# Side-chain changes in a minibinder against an archaeal Mrr domain protein

## The starting design and its site

The starting design is a three-helix minibinder of 68 residues, directed at a type IV restriction endonuclease Mrr domain-containing protein from Archaea.

Target sequence: MEILKREGWMVSRSAASHGAVDVFAAKGGKMLLVQVKSGRARVQKAELEELVEWGRSSNGDAEVWHFRKGGKLEKRRVHASKGGGA

Starting binder sequence: MNEREALMEAKFLIYALKLLKGIIGGSKYFRKFVAHAQRNLRMVKRVPTKDPEILSKIKEVERLLREA

Folding the sequences together gives this model.
């Protein structure tokens, strides 16, 4: 994911259908968990729930990135890490 | 995968394994990440290299996986 690398994230892609996270990213002690969809694909409820729990458990952000026709990228944050405040 | 990509992957795995062990060690999500790390380390190890930094990072990932 060149977008994340340009933003300073270290990234690692998950192979195939091993879970809800397609890309793990890390920067500054924080995780970002990304599920990638393209075209007309939708996030299934079970995938979304697992992705959210990943973010909650790791205190990281979880996002769905949808690559649309025409090269448009839509990002949807489905879990936000807790900052320094409670 | 080339040598630069292998180095970056190994660095990521070191960083993420240390970070996640502290946050979610013992959880099923940490075990899932360990499985990811084992798979990607295999890809890294297929890159022919004599670079001592890459070789050192591979050894560190292997150590962290044994301790996971």
């Amino acid at each position: 994911m060149e977008i994340l690398k340009r933003e300073g994230w270290m990234v690692s892609r998950s192979a195939a259908s091993h879970g809800a996270v397609d890309v793990f990213a890390a920067k500054g002690g924080k995780m970002l968990l990304v599920q990638v969809k393209s075209g007309r694909a939708r996030v299934q409820k079970a995938e979304l729930e697992e992705l959210v729990e990943w973010g909650r458990s790791s205190n990281g952000d979880a996002e769905v990135w949808h690559f649309r026709k025409g090269g448009k990228l839509e990002k949807r944050r489905v879990h936000a890490s807790k900052g320094g405040g409670a | 995968m080339n040598e630069r990509e292998a180095l970056m992957e190994a660095k990521f795995l070191i960083y993420a394994l240390k970070l996640l062990k502290g946050i979610i060690g013992g959880s099923k999500y940490f075990r899932k990440f360990v499985a990811h790390a084992q798979r990607n380390l295999r890809m890294v190890k297929r890159v022919p290299t004599k670079d001592p930094e890459i070789l050192s990072k591979i050894k560190e990932v292997e150590r962290l996986l044994r301790e996971a």

All structures and effects on binding described here are computational predictions, not measurements.

Binder helix 1 lays F12, Y15, L19 and L20 across the target's strands and an adjoining loop, while I23 and I24 reach a target helix. From binder helix 2, Y29 and K32 meet that same helix, F33 rests on target F24, and R39 touches target H18. Binder E9, H36 and N40 all hydrogen-bond to target S12. Each mutant is built on, and compared with, the best design so far, called the template.

## Helix 2 and the strand surface

F33V shrinks the binder ring that lies against target F24. The mutant ranks far worse, and no reliable bound pose emerges. Valine is probably too short to reach the target's aromatic surface.

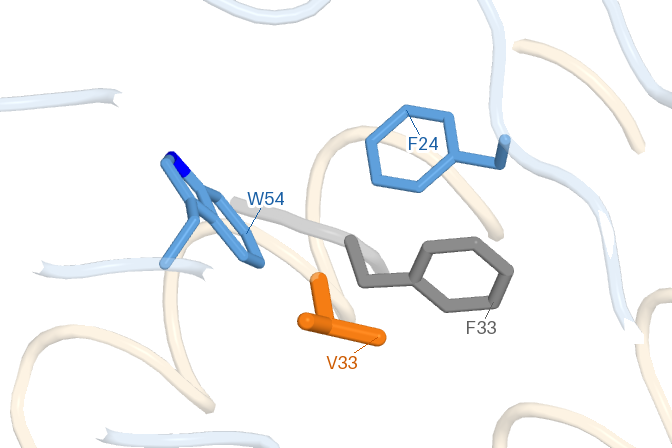
F33V beside target F24 and W54, with the old side chain in gray, the new one in orange and target residues in blue. In every panel, a dashed line is a polar contact in that particular model; the text follows the consensus of the predictions, so the two can differ.

F30W+K59A alters positions in binder helices 2 and 3, neither in consistent contact with the target. It comes out ahead in the prediction and becomes the template. The new residues also lack steady contacts, so the interface does not explain the gain, and neither change can be credited alone.

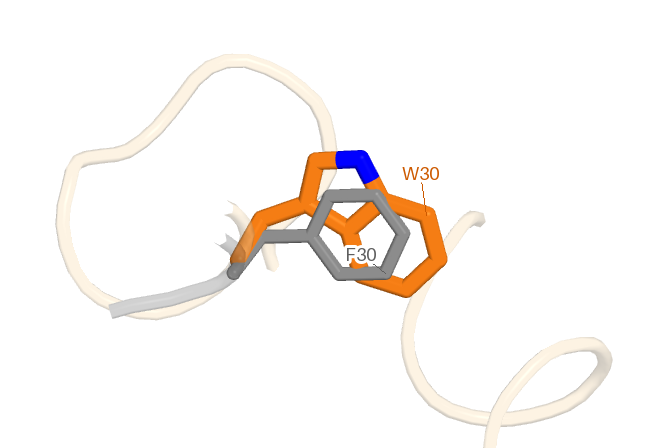
F30W, with no target residue near enough to draw.

K11F+N40Y replaces a binder lysine that grazes target M10 and an asparagine that hydrogen-bonds to target S12 and the R13 backbone. The pair is far inferior by the score and cannot be placed with confidence. Tyrosine may be too bulky for the asparagine's polar niche, although K11F could contribute.

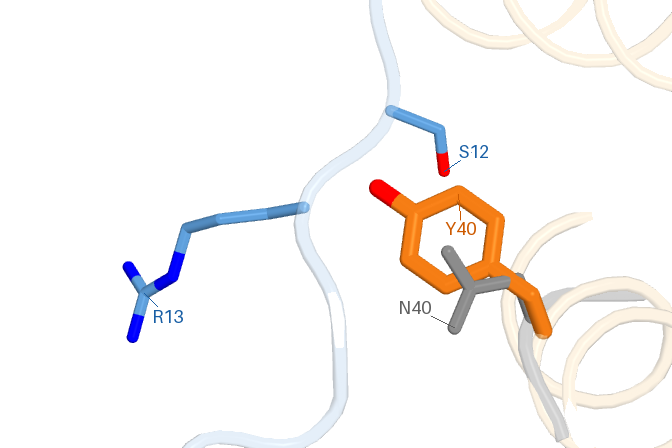
N40Y beside target S12 and R13.

Y15M removes a binder ring that covers target M10 and A26 and hydrogen-bonds to the backbone of target G29. This change is expected to reduce affinity. Methionine keeps the packing on M10 and A26 but loses the hydrogen bond, which suggests that the link to the loop is useful.

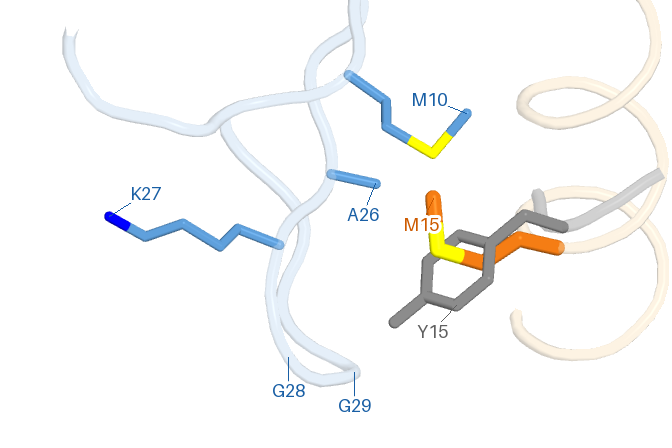
Y15M with target M10, A26 and K27 through G29.

F33G strips away the binder side chain that meets target F24. The mutant falls far behind in the prediction, with no dependable pose. As with valine, lost aromatic packing is a likely cause, and glycine may also loosen the helix.

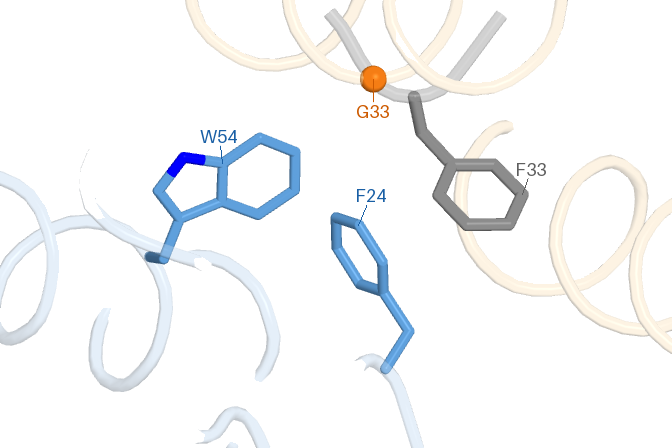
F33G near target F24 and W54.

## The G29 loop and the polar contacts

L19N puts a small amide in place of the binder leucine that rests on target G29 and M31. It ranks far worse, and its placement is uncertain. A polar group is presumably a poor partner for the nonpolar methionine.

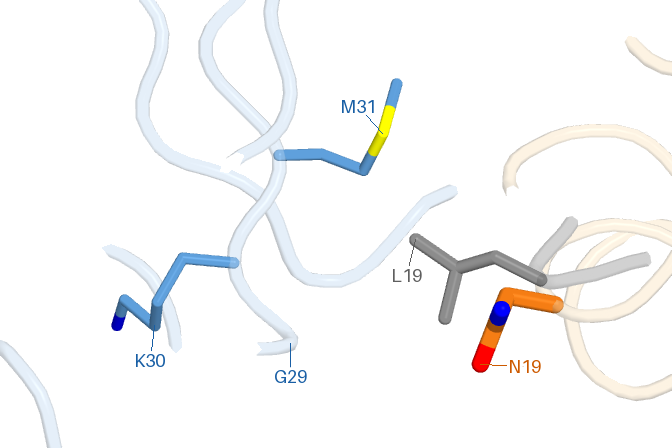
L19N facing target G29, K30 and M31.

E9S+K32I changes the binder glutamate that hydrogen-bonds to target S12 and the lysine that forms a salt bridge with target E50. Predicted affinity drops sharply, and no convincing complex forms. Serine has less reach and isoleucine has no charge, so either loss could be responsible.

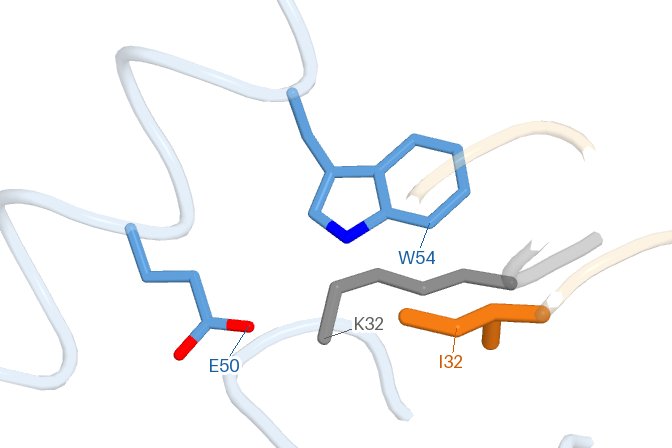
K32I beside target E50 and W54.

E9Q+L20T neutralizes the same partner of target S12 and shortens the binder leucine that touches target M31. The result is far inferior by the score, without a settled pose. Glutamine may accept a weaker hydrogen bond, and threonine offers less nonpolar surface, but these effects cannot be separated.

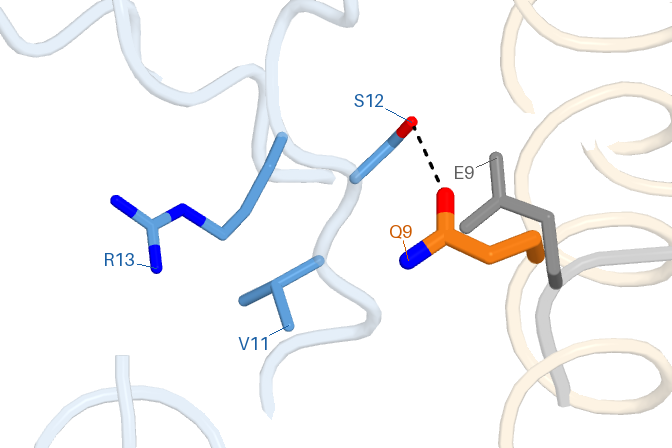
E9Q with target V11, S12 and R13.

## Packing along the target's strands and helix

Y15F+Y29L changes two binder tyrosines. Y15 contacts target M10, A26 and G29, while Y29 in this template lies against target E53, W54 and S57 and hydrogen-bonds to E53. The mutant comes out far behind in the prediction and has no reliable pose. Losing both hydroxyls and one ring plausibly weakens separate parts of the interface at once.

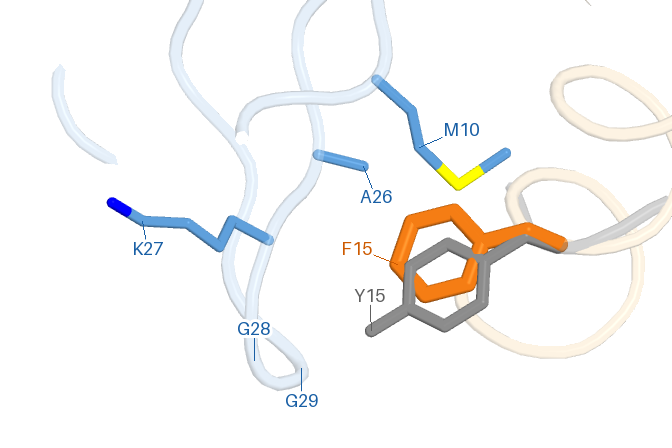
Y15F laid onto the template's pose, with target M10, A26 and K27 through G29.

L19F enlarges the binder side chain next to target G29 and M31. It is expected to reduce affinity greatly, and the bound arrangement is unresolved. Since asparagine also fares badly, the site appears to select for size and shape as well as nonpolar character.

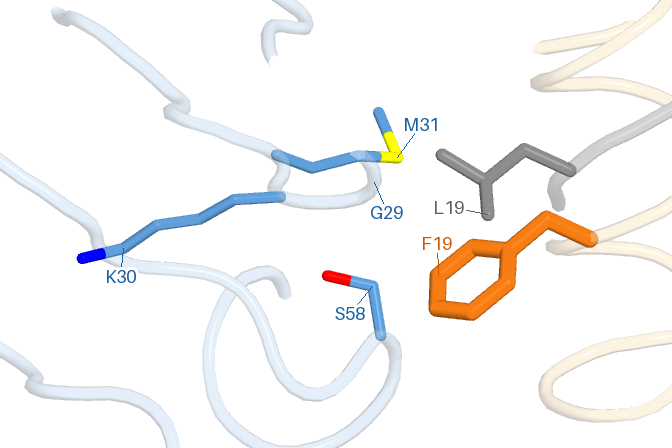
L19F among target G29, K30, M31 and S58.

I24P replaces the binder isoleucine that sits against target S57 and S58. The mutant ranks far worse and yields no trustworthy pose. Proline may distort the backbone here while offering less side chain to the target helix.

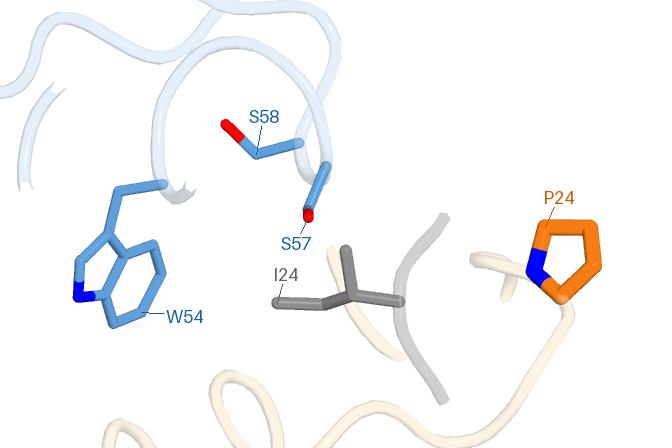
I24P laid onto the template's pose, with target W54, S57 and S58.

F12Y+Y29F adds a hydroxyl to binder F12, which covers target M10 through S12 and F24 through A26, and removes the one linking binder Y29 to target E53. The pair is far inferior by the score, and docking is uncertain. A hydroxyl may fit poorly against the strands, though the missing bond to E53 could also matter.

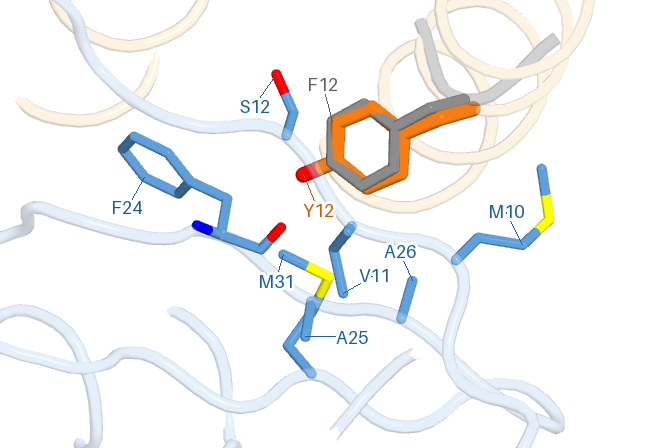
F12Y over target M10 through S12, F24 through A26 and M31.

G22P changes a glycine late in binder helix 1 that has no persistent target contact. It ranks better and joins F30W+K59A in the template. Proline likewise makes no steady contact, but binder L19 now touches target K30. A stiffer local backbone may help position the neighboring side chains.

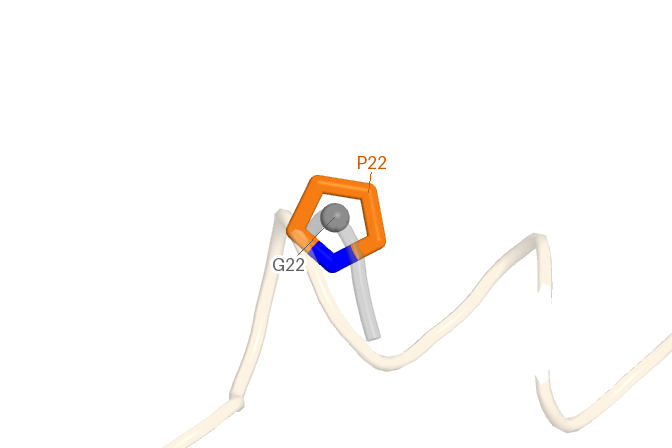
G22P, with no target residue within drawing range.

I24M exchanges the binder isoleucine, now against target W54, S57 and S58, for a longer, unbranched side chain. The mutant is far superior by the score and becomes the template. Methionine touches the same residues, while binder L20 gains contact with target S58, and binder K32 trades its salt bridge to target E50 for packing on W54. Unlike proline, flexible methionine probably lets the surfaces settle together more closely.

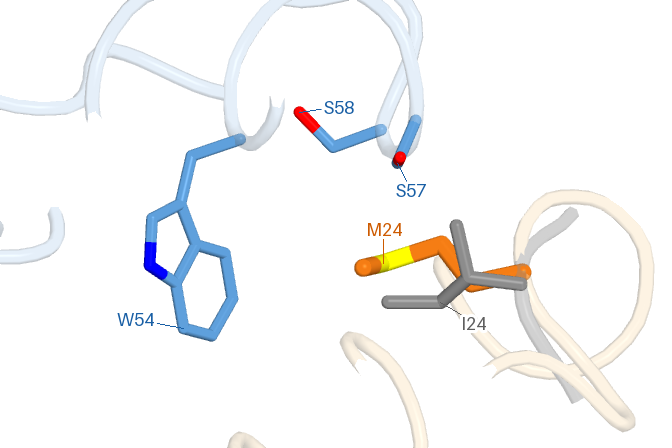
I24M against target W54, S57 and S58.

## Around target M31 and S12

L19Q substitutes an amide for the binder leucine on target G29 and M31. It comes out behind in the prediction. Glutamine makes no lasting contact; binder F12 exchanges target V11 for M31, and binder M8 and H36 gain packing on target K5 and S12, respectively. These shifts apparently cannot replace leucine's fit, in keeping with the asparagine and phenylalanine results.

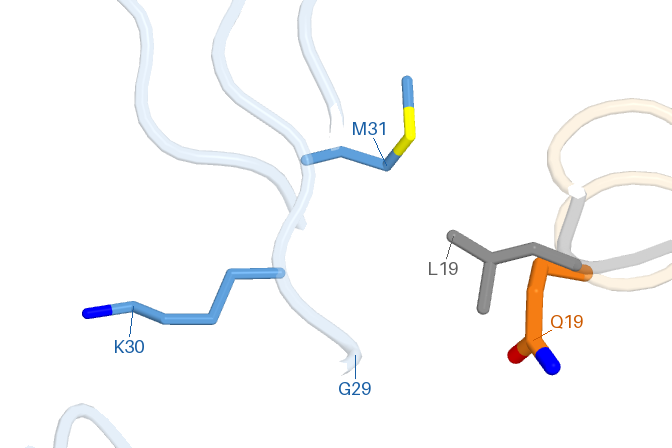
L19Q facing target G29, K30 and M31.

L20M+H36R alters the binder leucine touching target M31 and S58 and the histidine that hydrogen-bonds to target S12 and leans on F24. A large reduction in affinity is predicted. Methionine keeps M31 but loses S58. Arginine retains the histidine's contacts and adds a bond to the S12 backbone, while binder N40 loses its bond to the target R13 backbone. The losses may outweigh the added bond, but neither change is isolated.

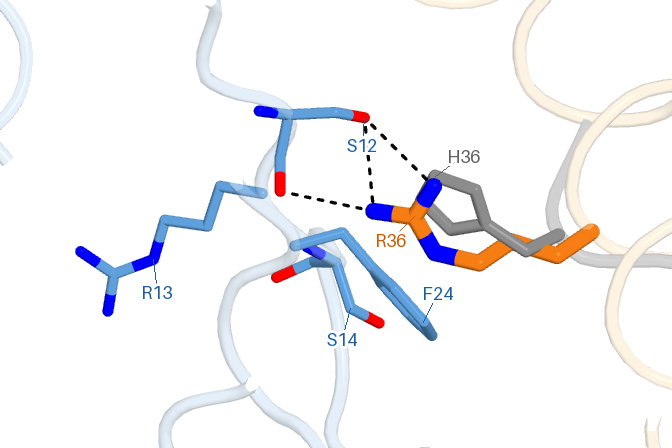
H36R with target S12, R13, S14 and F24.

L20I+N40Y reshapes the binder leucine on target M31 and S58 and replaces the asparagine bonded to target S12 and R13. The mutant ranks far worse, with no credible pose. Both mutants carrying N40Y fare badly, which casts suspicion on the tyrosine, although each includes another change.

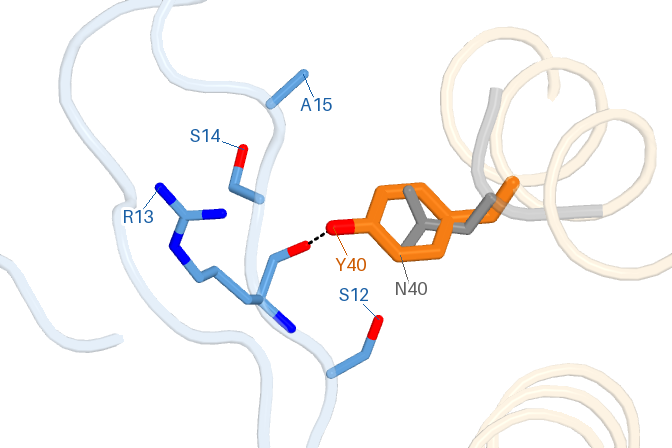
N40Y beside target S12, R13, S14 and A15.

## The interface as a whole

The best design is F30W+K59A+G22P+I24M. It ranks far better than the starting design, and its interface is predicted with confidence.

Final binder sequence: MNEREALMEAKFLIYALKLLKPIMGGSKYWRKFVAHAQRNLRMVKRVPTKDPEILSKIAEVERLLREA

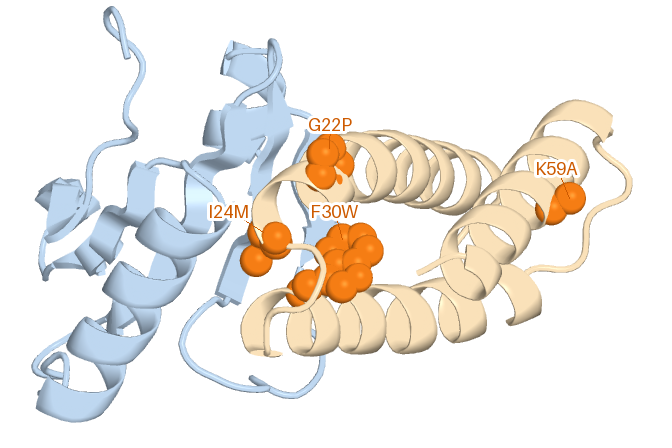
The final complex, with the target in pale blue, the binder in pale orange and side chains that differ from the start as orange spheres.

The predictions favor a binder that covers the target's strands with closely fitted nonpolar side chains: phenylalanine at 33 against target F24, leucine at 19 against target M31, and tyrosine at 15, which also bonds to the G29 loop. Against target W54, S57 and S58, they prefer methionine at binder position 24. Away from direct contact, they favor proline at 22 and the W30 and A59 pair.

Binder F12, L20 and Y29 supply further packing, and E9, H36 and N40 provide hydrogen bonds around target S12. Keeping them is favored, though the evidence comes only from paired changes. The salt bridge from binder K32 appears dispensable once that lysine lies on target W54. The predictions disfavor small residues at binder position 33, amides or phenylalanine at 19, proline at 24, loss of the tyrosine at 15 and, less certainly, a bulky ring at 40.